Editing a minibinder against ribosomal protein uL11m

The starting design is a helical minibinder of 91 residues, modelled with its third helix and the following loop lying against large ribosomal subunit protein uL11m from Protostomia. Every structure and binding outcome here comes from computation, not experiment.

Target sequence: MSKAAGKLKSMKKVVEKVNHTTKLRTNIPAGQAVAGPPLGPMLGQRGINIATFCKDFNERTKDIKEGIPLPCRIRVTSDRSYELVIHSPPATFLFKQAAGIQRGAMYPGKETSGKITFKHLYEIAQIKIQDPPNALLSLEQMCQMLVGVAKTCGIEIVRNLDAEEYGQFLEERAQVVEAQRKELEEKREAKMLRTG

Starting design: DSEEFISLLGVLIELGPDKEEMKELAEEAKKVFPKASEEERAELIEAMYNLYLVIRWYQVFGIITEKEFEKRAKEAIEKIREKIEEIKKNQ

The two are predicted to dock like this:
């Protein structure tokens, strides 16, 4: 009786240790996985050979332009081994590239940070739908999700985009971005004086 | 349908990696497209669109290296040739 109960507890403990596929979700820049923080400690805590992982990731991403953030899904198996799934770049990155901007809107819904065409939207959808979590979505469903992402970045989707008019928009946008930067710096300085 | 085909041809000739190869490919595609079945037309357009996307991934989104672009573009061009040959076989 107590020996049987002790064996059952022992079996549960072993099962819990074996049943430990630990998941890690992180973004790693293409070609730039390094052993240092923050990646090294996250892998080390999970028993993954850090050097092996970095070499593997950098080799797998050699065809992607270096530095592009790549969402990664890492699952630790029972034995210092891992499964690595690398997704396409974040939708926000792709939107910024298509719109020719580096920063989204500070006030989404009130300001437009950039513009893209519906053609761009479909092209981005074709990229993102290849990620395993999106495999069962239709292209239309993928586009609907991406419309929501564009709104969070302050990106407007239009039918046509004239290069000269958009170039003028981007020049005006750069002035708005600089004004916002100065306003934030002034608020920080004012706060320091009050608290200081 | 025919408008999409002509539009893709124009874009691929203008933006493709080798203008002479794209012009040659376009001429072959033009010969087979009018006589192709609807399914064959759709498959050919899909293959052409894949090449277009490879070009956009490189030129607009900047996702892949030039070396990888050249590799994928070559593979996409070969797929288009394969579809053209399939259509010719059925004529």
């Amino acid at each position: 009786m107590s020996k049987a109960a002790g064996k059952l507890k022992s079996m549960k403990k072993v099962v819990e240790k074996v049943n430990h596929t630990t998941k890690l979700r992180t973004n790693i820049p293409a070609g730039q996985a390094v052993a240092g923080p923050p990646l090294g400690p996250m892998l080390g805590q999970r028993g993954i050979n850090i050097a092996t992982f970095c070499k593997d990731f950098n080799e797998r991403t050699k065809d992607i332009k270096e530095g592009i953030p790549l969402p990664c899904r890492i699952r630790v198996t029972s034995d210092r081994s891992y499964e690595l799934v690398i997704h396409s770049p974040p939708a926000t990155f792709l939107f910024k590239q298509a719109a020719g901007i580096q920063r989204g809107a500070m006030y989404p819904g009130k300001e437009t940070s950039g513009k893209i065409t519906f053609k761009h939207l479909y092209e981005i959808a074709q990229i993102k739908i290849q990620d395993p979590p999106n495999a069962l979505l239709s292209l239309e469903q993928m586009c609907q999700m991406l419309v929501g992402v564009a709104k969070t970045c302050g990106i407007e989707i239009v039918r046509n985009l004239d290069a000269e008019e958009y170039g003028q928009f981007l020049e005006e946008r750069a002035q708005v971005v600089e004004a916002q930067r100065k306003e934030l710096e002034e608020k920080r300085e004012a706060k320091m004086l009050r608290t200081g | 349908d025919s408008e999409e085909f002509i539009s893709l041809l124009g874009v691929l000739i203008e933006l493709g990696p080798d203008k002479e190869e794209m012009k040659e490919l376009a001429e072959e595609a033009k010969k087979v497209f009018p006589k192709a079945s609807e399914e064959e037309r759709a498959e050919l357009i899909e293959a052409m669109y894949n090449l277009y996307l490879v070009i956009r991934w490189y030129q607009v989104f900047g996702i892949i290296t030039e070396k990888e672009f050249e590799k994928r573009a070559k593979e996409a061009i070969e797929k288009i040739r394969e579809k053209i040959e399939e259509i010719k076989k059925n004529q």

On the binder's third helix, Tyr52 hydrogen bonds to target Lys119 and Glu123, and Arg56 forms a salt bridge with the same glutamate. Leu53 rests on target Gln126, and Trp57 on Ile127 and Gln130. Phe61 sits in a largely nonpolar pocket formed by target Leu94, Ala98, Glu123, Ile124 and Ile127, with a backbone hydrogen bond to Gln97.

In the binder's loop, Ile63 and Thr65 pair backbone to backbone with target Lys65 and Asp63 respectively, and Ile63 also touches target Pro89, Leu94 and Ile127. Glu68, on the fourth helix, lies against the similarly charged target Asp63. Each round edits the binder from the working design, meaning the best so far.

Round 1 tries Tyr52Asp/Glu68Tyr, which is predicted to weaken binding. Asp52 trades the tyrosine's hydrogen bonds and packing for a salt bridge with target Lys119, but brings negative charge close to Glu123. Tyr68 still touches target Asp63, now without repulsion. The cost at position 52 may outweigh that relief, and the edits are dropped.

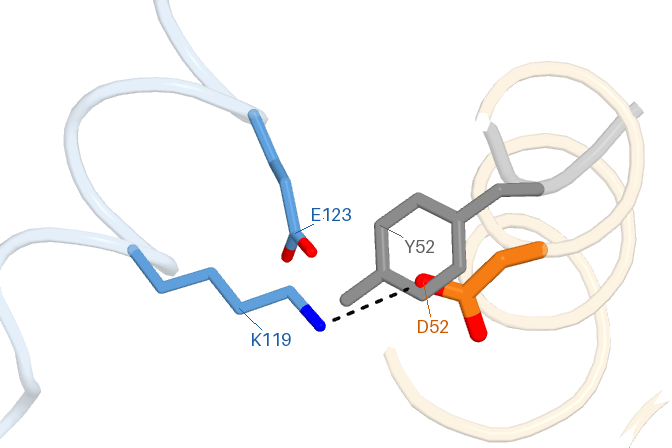
Tyr52Asp beside target Lys119 and Glu123, with the old side chain gray, the new one orange and target residues blue. In every panel, a dashed line is a polar contact in that particular model; a bond that most other predictions lack is treated as absent in the text.

In round 2, Phe61Leu/Ile63Val/Glu68Met weakens predicted binding greatly. The variant cannot be placed reliably on the target, so its contacts are unknown. Leucine and valine are smaller than the residues they replace and may leave the nonpolar surface around target Leu94 and Ile127 poorly covered.

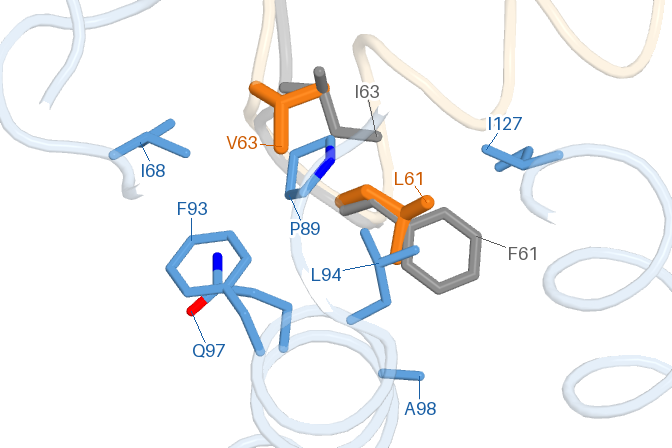
Phe61Leu/Ile63Val among target residues including Pro89, Leu94 and Ile127.

Round 3, Tyr49Arg/Leu53Phe, leaves predicted binding about the same. Tyr49 only grazes target Gln126, and Arg49 finds no lasting partner. Phe53 keeps the leucine's contact with Gln126 and reaches target Tyr122, while binder Val60 settles against Ala98. The extra packing brings no net gain, so the starting design stays.

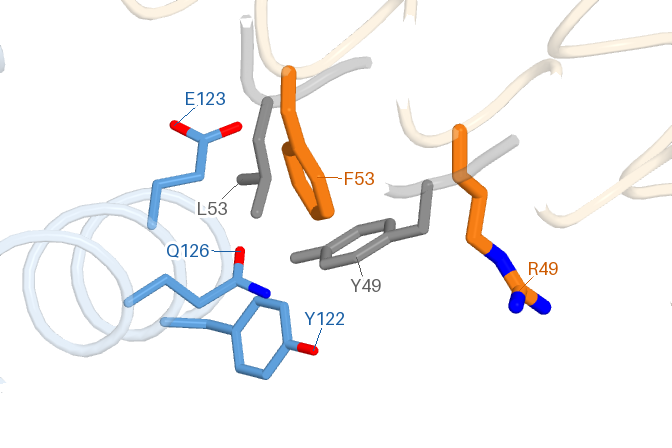
Tyr49Arg/Leu53Phe with target Tyr122, Glu123 and Gln126.

For Leu53Arg/Val60Glu, in round 4's successor position, the order of edits matters less than their chemistry; round 4 itself is Val60His/Phe61Ile/Ile63Val, and it is predicted to weaken binding sharply. No dependable arrangement emerges. Val60 originally just brushes target Gln97 and Ala98, where a bulkier, polar histidine may fit poorly, but the side chains at 61 and 63 also shrink again.

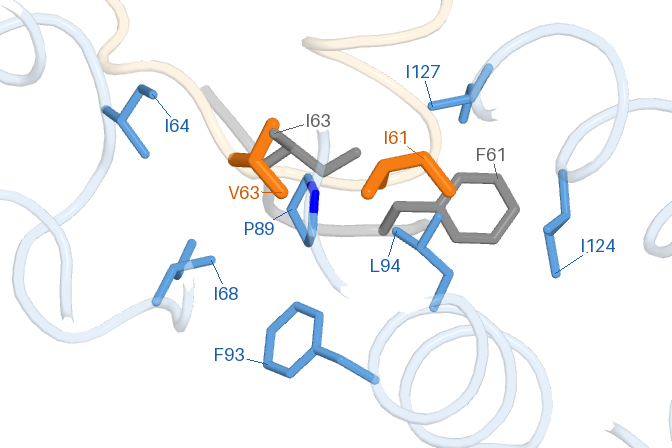
Phe61Ile/Ile63Val near target Pro89, Leu94, Ile124 and Ile127.

Round 5 brings Leu53Arg/Val60Glu, and predicted binding is far weaker. The binder's placement becomes uncertain. Both edits put charge where nonpolar side chains lie close to the target, by Gln126 and Ala98, and partly burying a charge without a partner may be costly.

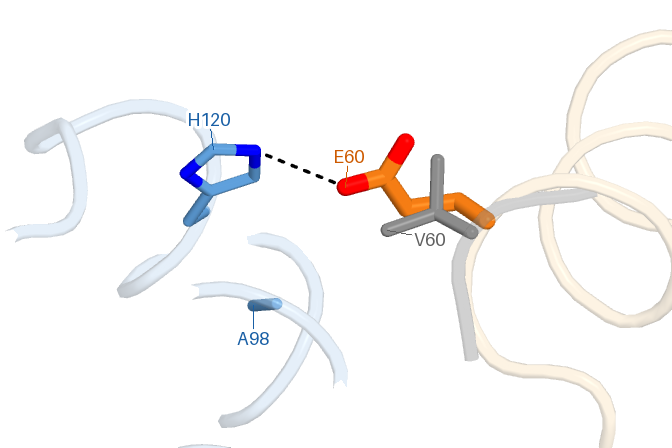
Val60Glu with target Ala98 and His120.

Tyr49Leu/Tyr52Phe/Gly62Asp, in round 6, is predicted to weaken binding severely. With no trustworthy complex, we can reason only from the old contacts. Phe52 lacks the hydroxyl that bonds to target Lys119 and Glu123, and Asp62 replaces a flexible glycine near target Lys65 and Ile68, which might disturb the loop.

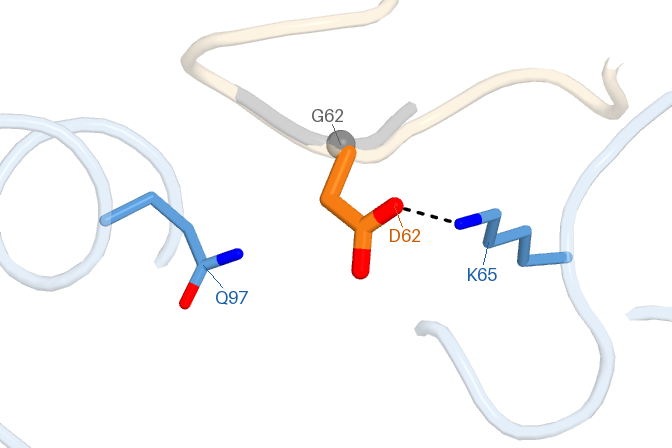
Gly62Asp beside target Lys65 and Gln97.

Round 7 tests Val60Leu/Phe61Gly, with a large predicted weakening. The binder has no well-defined position. Glycine removes the whole ring from the target pocket and tends to loosen helices, and a larger neighbor at 60 apparently cannot compensate.

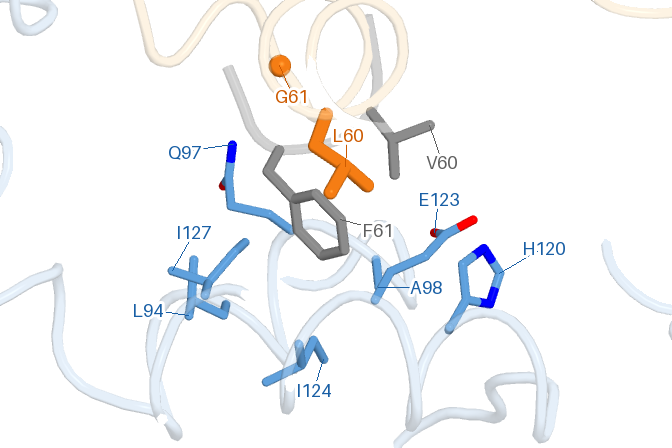
Val60Leu/Phe61Gly laid onto the earlier design's pose, with target Leu94, Ala98, Ile124 and Ile127.

In round 8, Tyr49Glu/Tyr52Pro/Ile63Tyr is expected to weaken binding greatly. Again the new contacts cannot be read. Proline gives up the hydrogen bonds of Tyr52 and may distort the third helix, while tyrosine may be too bulky for the space beside target Pro89 and Leu94.

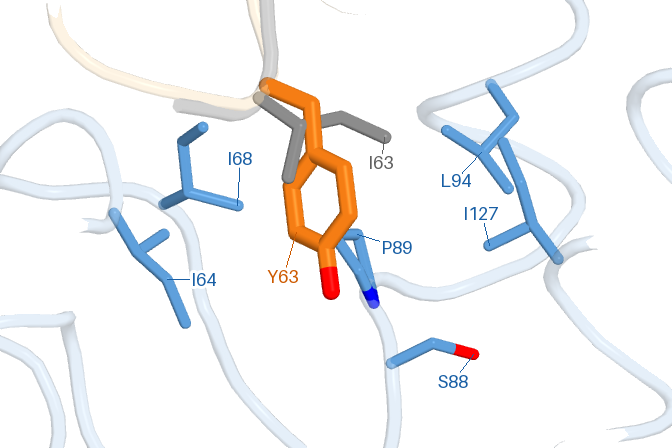
Ile63Tyr among target Ile68, Pro89, Leu94 and Ile127.

Round 9 makes Arg56Glu/Phe61Thr, and predicted binding is roughly unchanged. The binder, however, sits differently. The salt bridge to target Glu123 is gone, Glu56 lies near the like charge of target Glu156, and Thr61 makes no lasting contact. These contacts do not explain the result, and a tie in another arrangement does not show that the original site tolerates the edits. They are not kept.

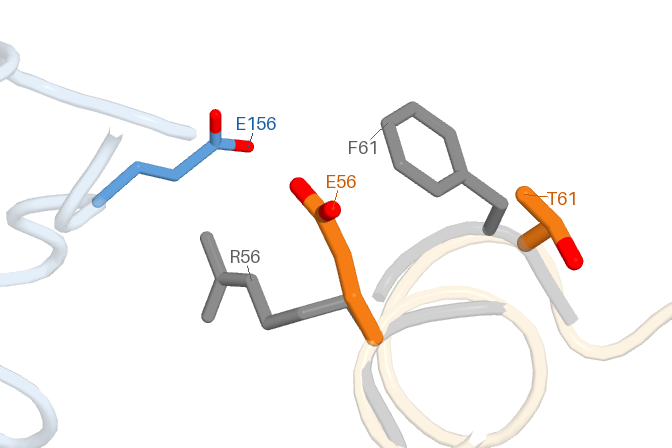
Arg56Glu/Phe61Thr with target Glu156, the old binder laid onto the new pose.

With Arg56Glu/Val60Asn, round 10 predicts much weaker binding. No reliable placement is found. At the original site, Glu56 would face target Glu123 and turn attraction into repulsion, though the polar Asn60 may also contribute. The starting design is still the working design.

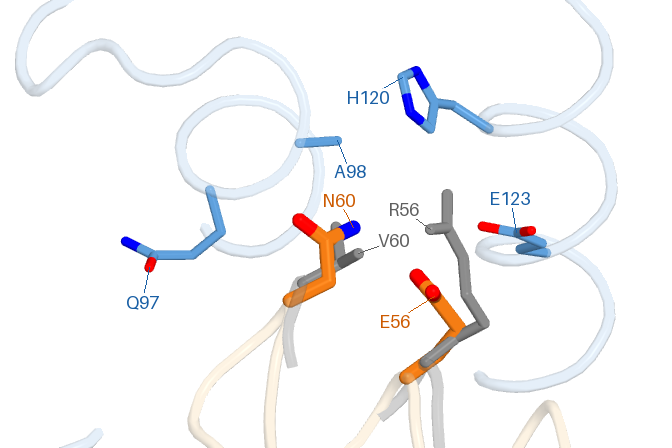
Arg56Glu/Val60Asn near target Gln97, Ala98, His120 and Glu123.

Round 11 tries Phe61Tyr/Glu70Lys, which is predicted to strengthen binding. Tyr61 keeps the phenylalanine's contacts and adds hydrogen bonds to target Glu123 and the backbone of His120. Binder Tyr52 also gains packing against Glu123. Position 70 has no steady contact before or after, so the new hydroxyl is the likelier cause, although the edits are not tested separately. Both enter the working design.

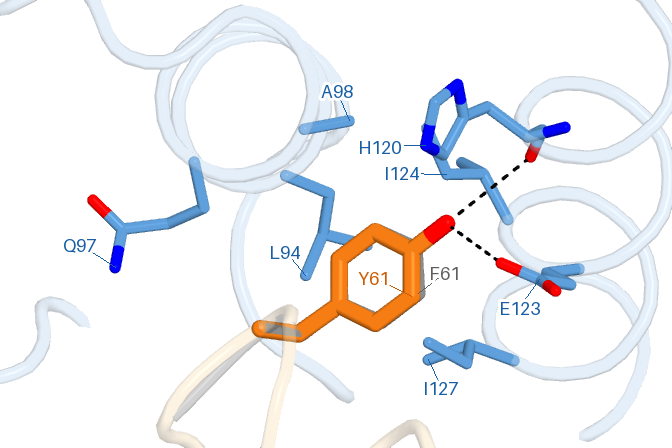
Phe61Tyr with target Leu94, Ala98, His120, Glu123 and Ile127.

In round 12, Arg56Trp/Glu68Asp weakens predicted binding by a wide margin. The modelled complex is too uncertain to interpret. Tryptophan cannot replace the arginine's salt bridge with target Glu123, a plausible source of the loss, and aspartate retains the negative charge that sits near target Asp63.

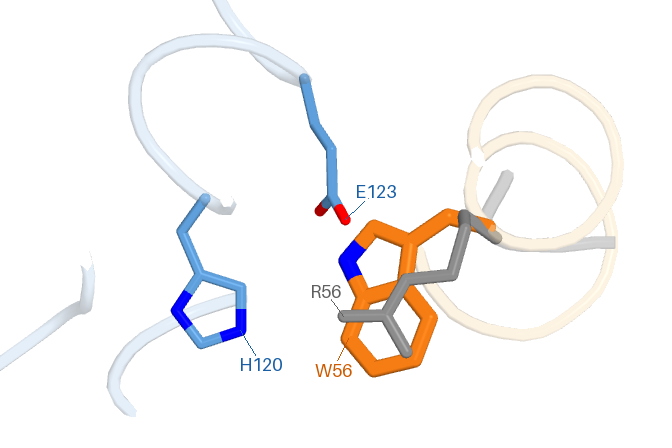
Arg56Trp beside target His120 and Glu123.

Val11Ala/Gln59Arg, in round 13, makes little difference to predicted binding. Neither position holds a steady contact with the target in either form, which fits the result, although binder Tyr52 loses its packing against Glu123. The working design stays as it is.

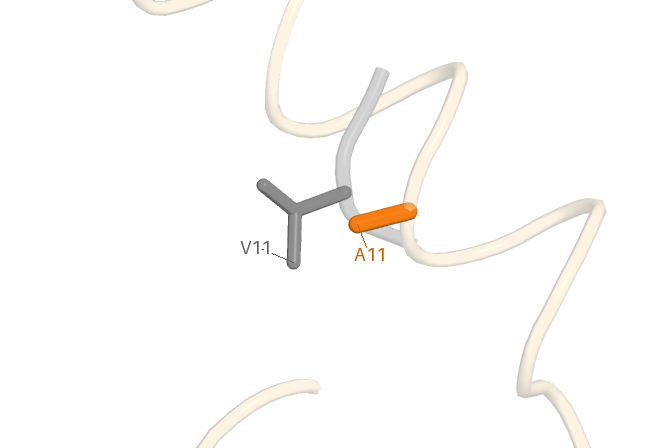
Val11Ala, with no target residue close enough to be drawn.

Round 14 combines Arg56Phe/Val60Leu/Ile63Val and is predicted to weaken binding greatly. The binder finds no convincing seat. Phenylalanine removes the charge paired with target Glu123, and valine shortens the side chain lying on Pro89 and Leu94. Either could matter, as could the added bulk at 60.

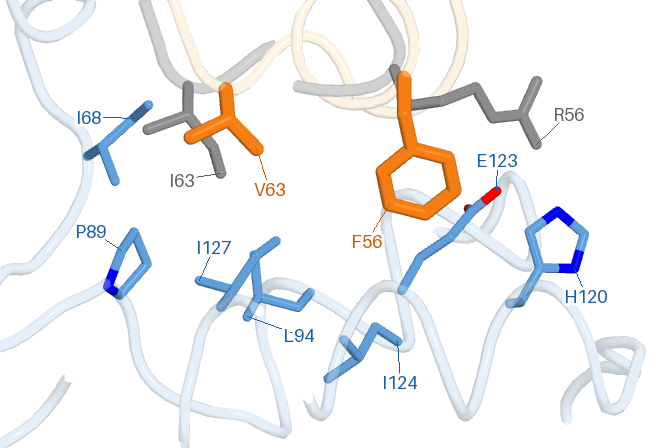
Arg56Phe/Ile63Val laid onto the earlier design's pose, with target Pro89, Leu94 and Glu123.

In round 15, Tyr61Phe/Glu68Ala leaves predicted binding about level. Phe61 holds the pocket but loses the hydroxyl's bonds to target His120 and Glu123. Ala68 still touches target Asp63, without the like charge. A loss at one position may be offsetting a gain at the other, and the pair is not adopted.

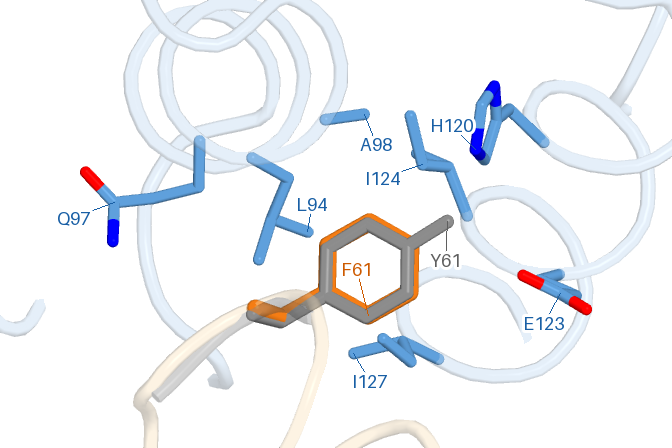
Tyr61Phe with target Leu94, Ala98, His120, Glu123 and Ile127.

Round 16 makes Ile13Leu/Trp57Met/Glu68Ala, and binding is predicted to strengthen. The slimmer, more flexible Met57 keeps the tryptophan's contact with target Ile127, and Ala68 again removes the charge beside Asp63, this time with Tyr61 present. Position 13 has no steady target contact either way. Binder Tyr49 now rests on target Tyr122, and Leu53 reaches Ile127. Closer seating of the helix and less repulsion may both help, but no single edit can be credited. All three are kept.

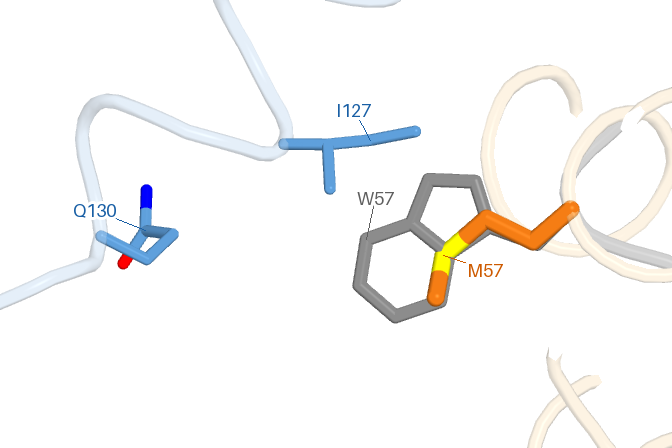
Trp57Met beside target Ile127 and Gln130.

The best design overall carries Ile13Leu/Trp57Met/Phe61Tyr/Glu68Ala/Glu70Lys, from rounds 11 and 16. It is predicted to bind far more strongly than the start, and its interface is modelled with confidence.

Final design: DSEEFISLLGVLLELGPDKEEMKELAEEAKKVFPKASEEERAELIEAMYNLYLVIRMYQVYGIITEKAFKKRAKEAIEKIREKIEEIKKNQ

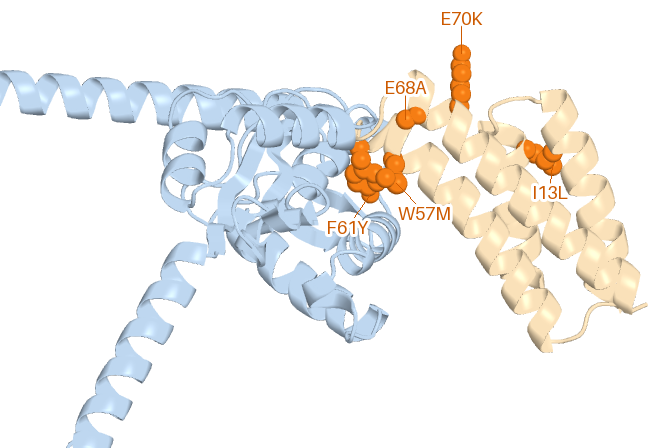
The final complex, with the target pale blue, the binder pale orange and side chains that differ from the start as orange spheres.

Against this site, the predictions favor a helix that surrounds target Glu123 with polar partners while covering the nonpolar surface around Leu94 and Ile127. Binder position 61 is best served by an aromatic ring, with tyrosine adding hydrogen bonds. Arg56 supplies the salt bridge and Tyr52 another hydrogen bond, while Tyr49, Leu53 and Met57 pack along target Tyr122, Gln126 and Ile127. In the binder's loop, Ile63 and Thr65 hold the backbone pairing, with the isoleucine also covering target Pro89 and Leu94. A small, neutral residue appears to suit position 68.

The predictions disfavor combinations that remove the ring at 61 or the positive charge at 56, the only such variant to hold level doing so in a different pose. They also disfavor those that replace Tyr52 or Gly62, resize Ile63, or put larger or polar residues at 60. Because every round changes several residues together, these preferences remain inferences about the individual positions.